The starting design was a nanobody (VHH) directed at a bacterial PemK family protein.

Target sequence: MIPLTLSRGDVVLTRFPFTDLMGSSLRPAVVVSQGQVGQDIVLVAVSSVVRGSLVPTDYSIDITHPEFALTGLRVTSVLRMHKLAAVERSVVVRRLGRLGPRLQAEVDRLLCAVLGL

Starting nanobody: QVQLVESGGGLVQAGGSLRLSCAVSGRTSEVNAAGWFRQAPGKEREFVATIIWRDGFALYADSVKGRFTISRDTAKNMVFLQMNSLKIEDTALYYCAVDTKKGYDGLERPSEYDYWGQGTQVTVSS

This is the structural model for those sequences.
């Protein structure tokens, strides 16, 4: 097994906690934390199954987006910017791909909006 | 349309092994993931294992990790479940299932899977 090195902008498959903290599920997520600081990373949830209404800070990565192939996602997917979690990096199953620069810029902007920055 | 036929179930003593097979036919080019679920009487269908078809990455329920191995043969369109160190609580009807939706999330959930086999019974005796 090759050790997994993770950095901001990586798209990963991971256990991601439910917002009620009563468990977790496997899903894609984006690493949004900087650098290697301890064992933890901060993730934003990705979903290919949209339930309920989208919120203003959601971002849909359409399959036709010029950077879509870099993400390693296989279908149009939604970044749920308000669904942040800090997890130990060991819970990540594998890297799927990365955000390209256009997608990274959108994520940065929407995270600031979510956090009031 | 995808059709699934399971085989390999039976009666086995605790600590024994069985190998389940699932033949996948029809529009097999659309297969994203194939998995195994099980259902004991009076219980809900439970995730056992799934394999992502294209790259062979496998996911397992915690209750079977280290004892069960899922594999696939993409040339023959077969999915296998090698079950070792069987326990009485592994007794259930085992279903093969296929997902064609191409997402990565929710592969442990029965609702993600589009096609199902009829099931093969596994009975573990003491």

Residues are numbered sequentially along each chain, not by an antibody scheme. In the binder's CDR2, Asp55 formed a salt bridge with target Arg94, Phe57 lay against Leu13, Val93 and Arg94, and Leu59 met Leu26. In CDR3, Tyr104 rested on target Pro28, Arg74 and Leu96, while Asp105 hydrogen-bonded to Ser48. The site was rich in arginine, and binder Arg54 and Lys102 sat near the like charge of target Arg74. All structures and effects on binding were computed by a prediction model, not measured.

## Variant 1: position 103

With tyrosine in place of Gly103 in CDR3, the design came out behind in the prediction. The glycine had only grazed target Ser48 and Val75, and the variant could not be placed reliably. A bulky ring may have been hard to accommodate in this version of the binder. The starting design remained the running best.

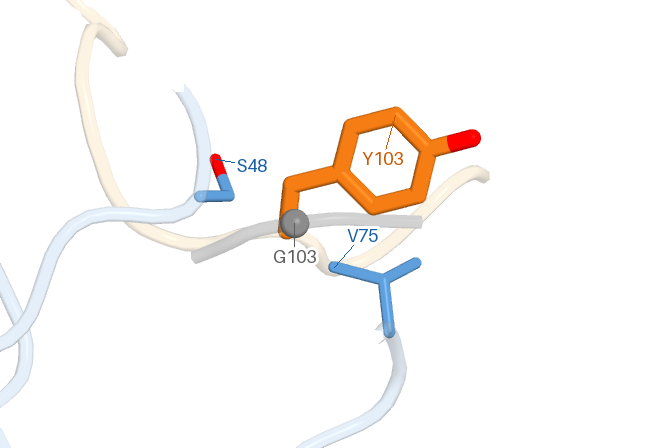
Tyrosine in place of Gly103 near target Ser48 and Val75, with the old residue gray, the new one orange and target residues blue. These views use one predicted model apiece and draw its polar contacts as dashes; the text counts only contacts that most of the models share.

## Variant 2: position 108

Aspartate in place of Glu108 in CDR3 had a large positive predicted effect. Whereas glutamate had scarcely met target Ser25 and Leu26, aspartate settled against both and hydrogen-bonded to the Leu26 backbone. The shorter side chain probably fitted closer to this strand. Binder Leu59 also gained contact with target Leu13 and Val93, and binder Arg54 with target Arg74. Asp108 was carried forward.

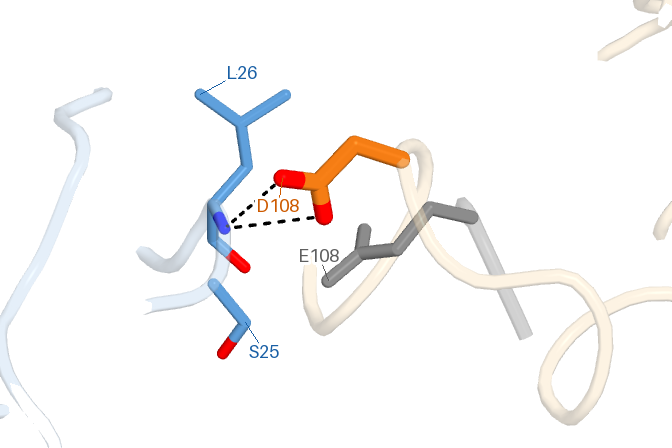
Aspartate in place of Glu108, beside target Ser25 and Leu26.

## Variant 3: positions 55, 101 and 105

Methionine in place of Asp55, glutamate in place of Lys101 and glutamate in place of Asp105 made the nanobody much less likely to bind, by the model. No dependable pose emerged. Asp55 and Asp105 had formed salt bridges with target Arg94 and Arg27, respectively, while Lys101 in CDR3 had no steady partner. Disturbing those bridges was a plausible cause, though no substitution was isolated.

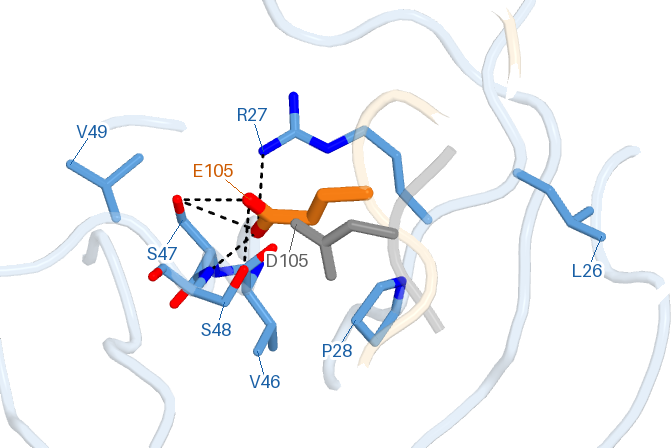
Glutamate in place of Asp105, with target Leu26 to Pro28 and Val46 to Val49.

## Variant 4: positions 55 and 103

For asparagine in place of Asp55 with isoleucine in place of Gly103, the predicted effect was strongly negative. The model found no convincing arrangement. Asparagine kept the shape of aspartate but lacked the charge that paired with target Arg94, and branched isoleucine may have strained the loop near target Val75. Either could have been responsible.

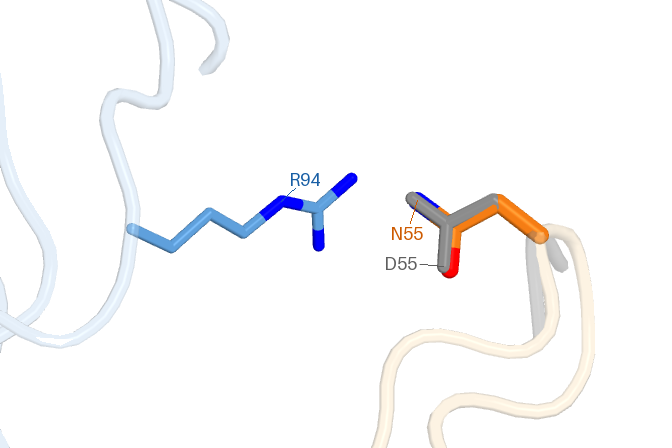
Asparagine in place of Asp55 near target Arg94, laid onto the earlier design's pose.

## Variant 5: positions 57 and 103

The variant with tryptophan in place of Phe57 and tyrosine in place of Gly103 came out ahead in the prediction and became the running best. Phe57 had by then contacted only target Arg94, whereas the larger indole also covered Leu13 and Val93. Tyr103 lay against target Ser48, Val49 and Val75. The added nonpolar contact apparently outweighed binder Leu59 losing target Leu13 and binder Tyr104 losing Pro28. Since Tyr103 alone had set back the starting design, its effect may have depended on Trp57, Asp108 or both.

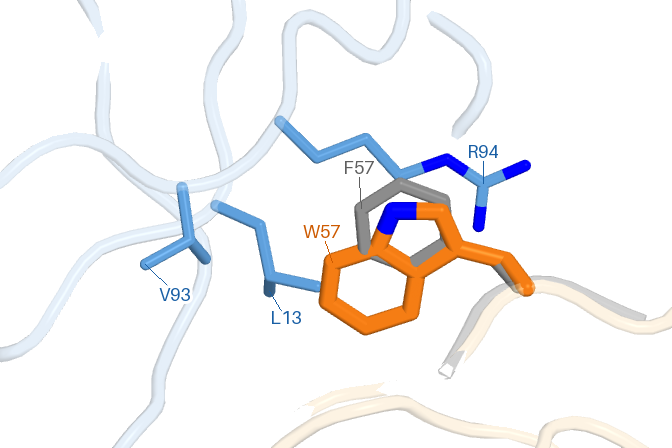
Tryptophan in place of Phe57, with target Leu13, Val93 and Arg94.

## Variant 6: position 107

Tryptophan in place of Leu107 in CDR3 left the design far behind in the prediction. Leucine had merely brushed target Leu26, yet the variant had no reliable pose. Light contact apparently did not mean spare room, and the indole may have crowded the interface or distorted the loop.

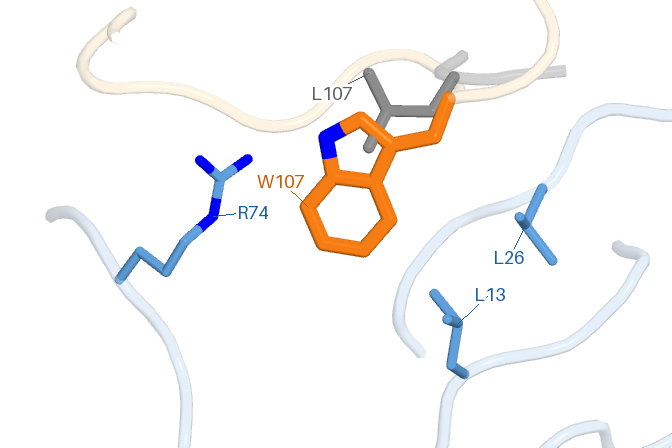
Tryptophan in place of Leu107, with target Leu13, Leu26 and Arg74.

## Variant 7: positions 59, 99 and 104

This variant combined phenylalanine in place of Leu59, lysine in place of Asp99 and tryptophan in place of Tyr104. It was more likely to bind, by the model, and all three substitutions were kept. Trp104 retained target Leu13, Arg74 and Leu96, reached Arg94 and hydrogen-bonded to the Gly72 backbone, as suits a broad ring with an NH donor. Binder Asp105 gained contact with target Val49. Phe59 met target Leu26 and Val93 as leucine had, and position 99 in CDR3 still had no steady partner. No single substitution could be credited.

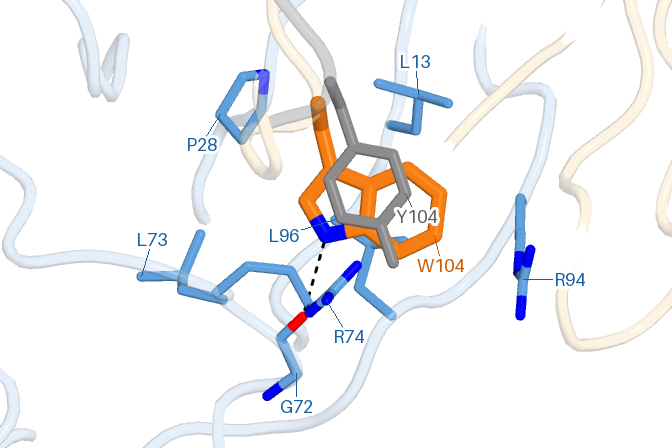
Tryptophan in place of Tyr104, among target residues including Leu13, Gly72, Arg74, Arg94 and Leu96.

## Variant 8: positions 55, 59 and 105

Glutamate in place of Asp55, tryptophan in place of Phe59 and glutamate in place of Asp105 together had a negative predicted effect. The salt bridge from position 55 moved from target Arg94 to Arg74. Trp59 left target Leu26 and covered Leu13, Val93 and Arg94, while binder Trp57 lost Leu13 and Val93, suggesting that the indoles competed for one surface. Glu105 gained a salt bridge with target Arg27 but lacked aspartate's hydrogen bond to the Ser48 side chain.

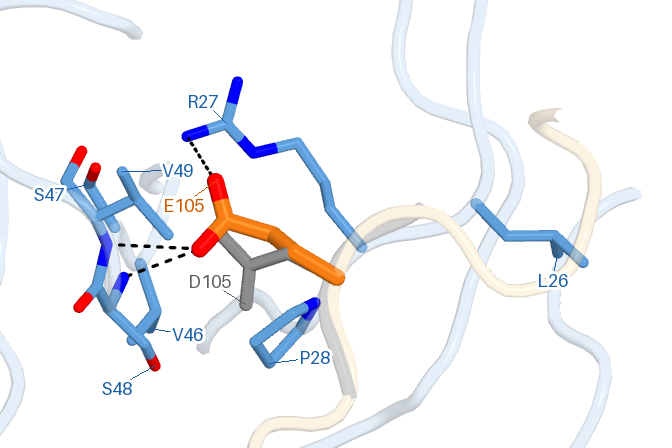
Glutamate in place of Asp105, among target residues including Arg27, Ser47, Ser48 and Val49.

## Variant 9: position 108

With arginine in place of Asp108, the nanobody was far less likely to bind, by the model. Aspartate had fitted against target Ser25 and Leu26 and bonded to the Leu26 backbone, and the variant could not be docked with confidence. A long cation probably suited neither that close fit nor the arginine-rich surroundings.

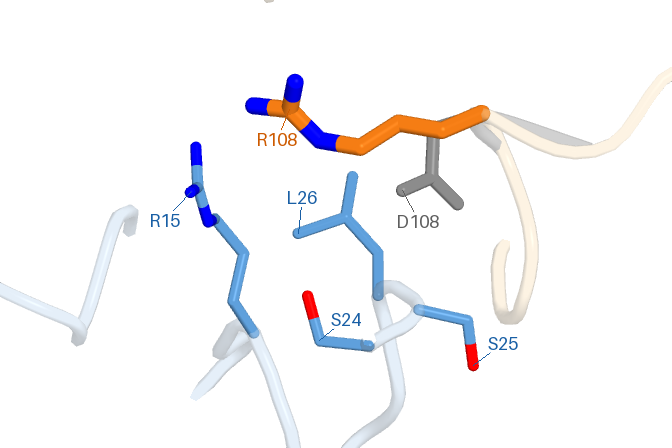
Arginine in place of Asp108, laid onto the earlier design's pose, with target Arg15, Ser24, Ser25 and Leu26.

## Variant 10: positions 55 and 102

Glycine in place of Asp55 and alanine in place of Lys102 had a strongly negative predicted effect. The pose became uncertain. Glycine removed the carboxylate that paired with target Arg94. Lys102 in CDR3, despite its charge, had lain along target Arg74 and bonded to it through the binder's backbone, so trimming it may also have cost useful packing.

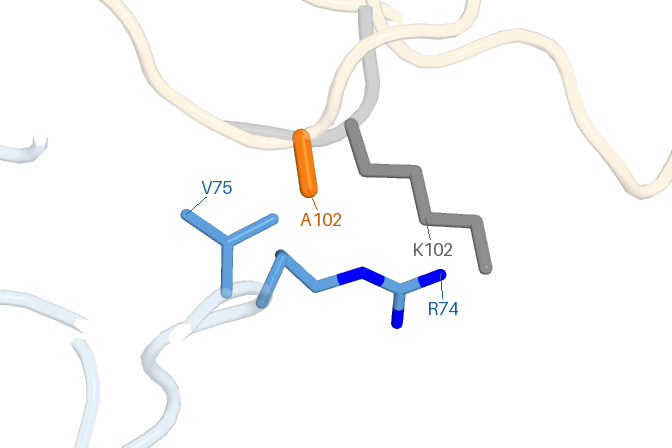
Alanine in place of Lys102, beside target Arg74 and Val75.

## Variant 11: positions 59, 104 and 108

A variant carrying tyrosine in place of Phe59, aspartate in place of Trp104 and asparagine in place of Asp108 came out about level in the prediction, and the running best was unchanged. Tyr59 kept target Leu26 and Val93, and Asn108 bonded to the backbone of target Ser24 as well as Leu26. Asp104 gave up the indole's packing and its bond to target Gly72. The contacts did not readily explain why this cost so little, although the new hydrogen bond or attraction to nearby target arginines may have compensated.

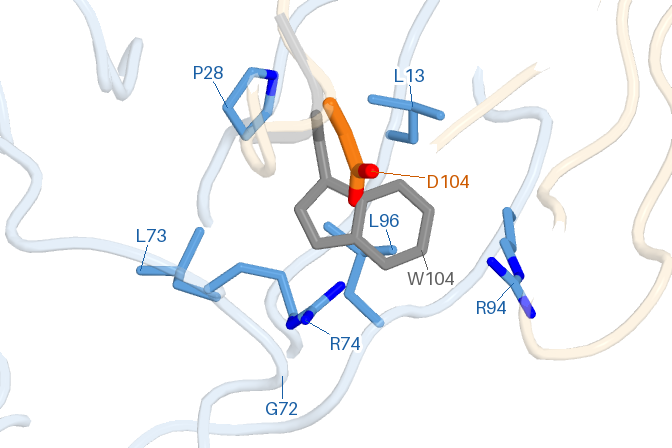
Aspartate in place of Trp104, among target residues including Leu13, Gly72, Arg74, Arg94 and Leu96.

## Variant 12: positions 54, 106 and 107

Phenylalanine in place of Arg54, threonine in place of Gly106 and valine in place of Leu107 put the design far behind in the prediction. No trustworthy pose remained, although a like charge near target Arg74 had been removed from CDR2. In CDR3, Gly106 had bonded backbone to backbone with target Leu26, and adjacent branched residues at 106 and 107 may have prevented that approach. The individual effects were not separated.

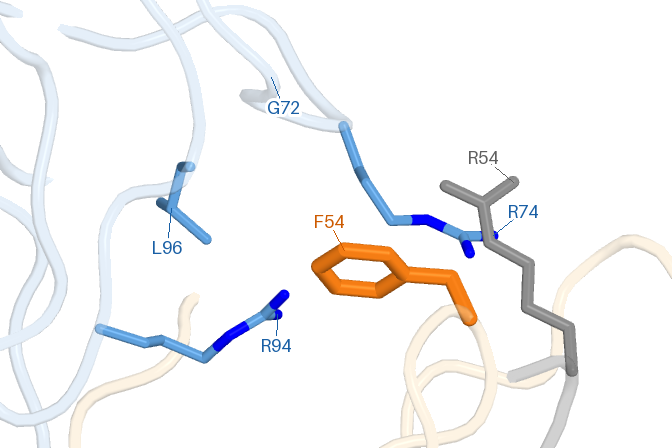
Phenylalanine in place of Arg54, with target Gly72, Arg74, Arg94 and Leu96.

## Variant 13: positions 55 and 103

With glutamate in place of Asp55 and threonine in place of Tyr103, the design was less likely to bind, by the model. Glu55 again paired with target Arg74 instead of Arg94, and binder Trp57 again lost target Leu13 and Val93, suggesting that the longer acid shifted CDR2. The smaller Thr103 kept target Ser48 but no longer reached Val49 or Val75.

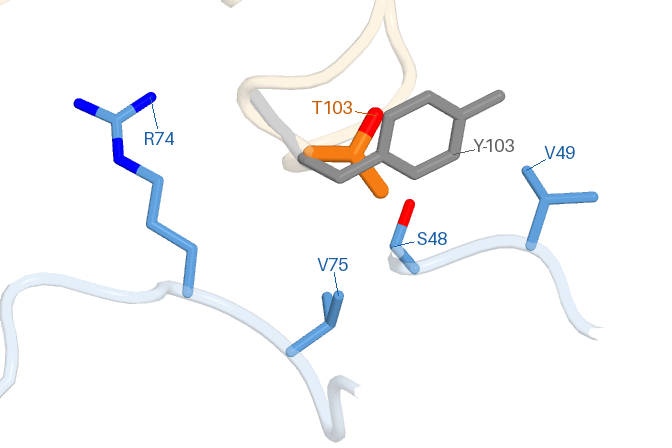
Threonine in place of Tyr103, with target Ser48, Val49, Arg74 and Val75.

## Variant 14: positions 54, 55 and 103

The predicted effect of tryptophan in place of Arg54, tyrosine in place of Asp55 and lysine in place of Tyr103 was strongly negative. The model could not settle on a pose. Likely contributors were the lost salt bridge to target Arg94, added bulk in CDR2, and a positive charge where a ring had covered target Val49 and Val75.

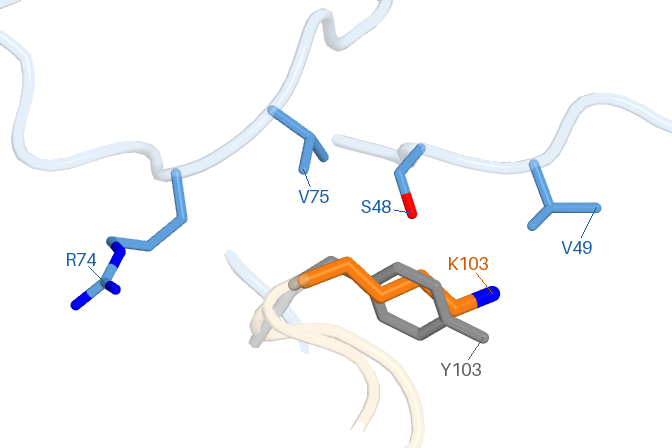
Lysine in place of Tyr103, with target Ser48, Val49, Arg74 and Val75.

## Variant 15: positions 59 and 108

Given aspartate in place of Phe59 and tyrosine in place of Asp108, the nanobody came out far behind in the prediction. Its placement was unreliable. A carboxylate was probably a poor partner for nonpolar target Leu26 and Val93, and tyrosine may have been too large for the site beside target Ser25 and Leu26.

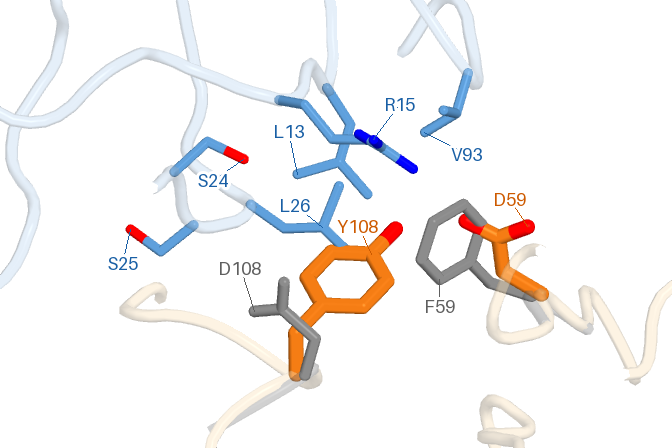
Tyrosine in place of Asp108 and aspartate in place of Phe59, laid onto the earlier design's pose, with target residues including Leu13, Ser25, Leu26 and Val93.

## The best design and the target's preferences

Variant 7 was the best overall and came out far ahead of the start in the prediction, with a confidently modelled interface. It carried Trp57, Phe59, Lys99, Tyr103, Trp104 and Asp108.

Final nanobody: QVQLVESGGGLVQAGGSLRLSCAVSGRTSEVNAAGWFRQAPGKEREFVATIIWRDGWAFYADSVKGRFTISRDTAKNMVFLQMNSLKIEDTALYYCAVKTKKYWDGLDRPSEYDYWGQGTQVTVSS

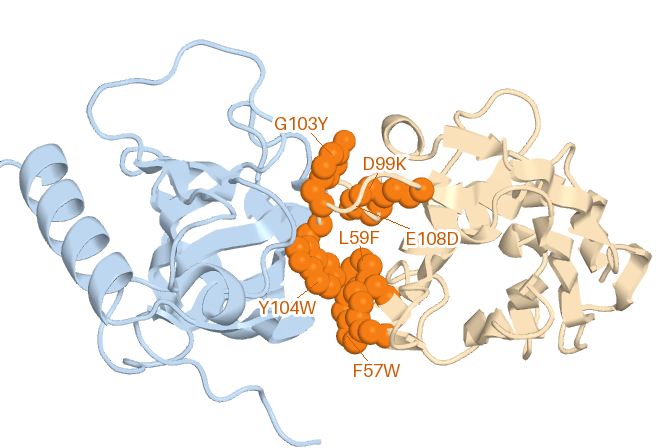
The whole final complex, with the target pale blue, the binder pale orange and side chains that differ from the start as orange spheres.

The predictions favored a CDR3 running close to the target backbone. The clearest evidence was at binder position 108, where short, hydrogen-bonding aspartate did far better than glutamate or arginine, and asparagine appeared tolerable in combination. Binder Gly106 bonded to the same target residue, Leu26, and Asp105 held target Ser48.

They also favored aromatic cover for nonpolar patches, although this evidence came from combined substitutions: binder Trp57 and Phe59 over target Leu13, Leu26 and Val93, and Tyr103 over Val49 and Val75 when Trp57 and Asp108 were present. Binder Trp104 made broad contact but was replaceable in one combination. Binder acids matched the target's arginines, with Asp55 at Arg94, framework Asp62 at Arg15 and Glu112 at Arg51. Every variant that replaced Asp55 fell behind, though none changed it alone.

On these predictions, the changes to avoid were a bulky residue at binder position 107 and a long or positive one at 108, and, less certainly, lengthening the acids at 55 and 105, removing the charge at 55, branching at 106, or placing charge at 59 or 103.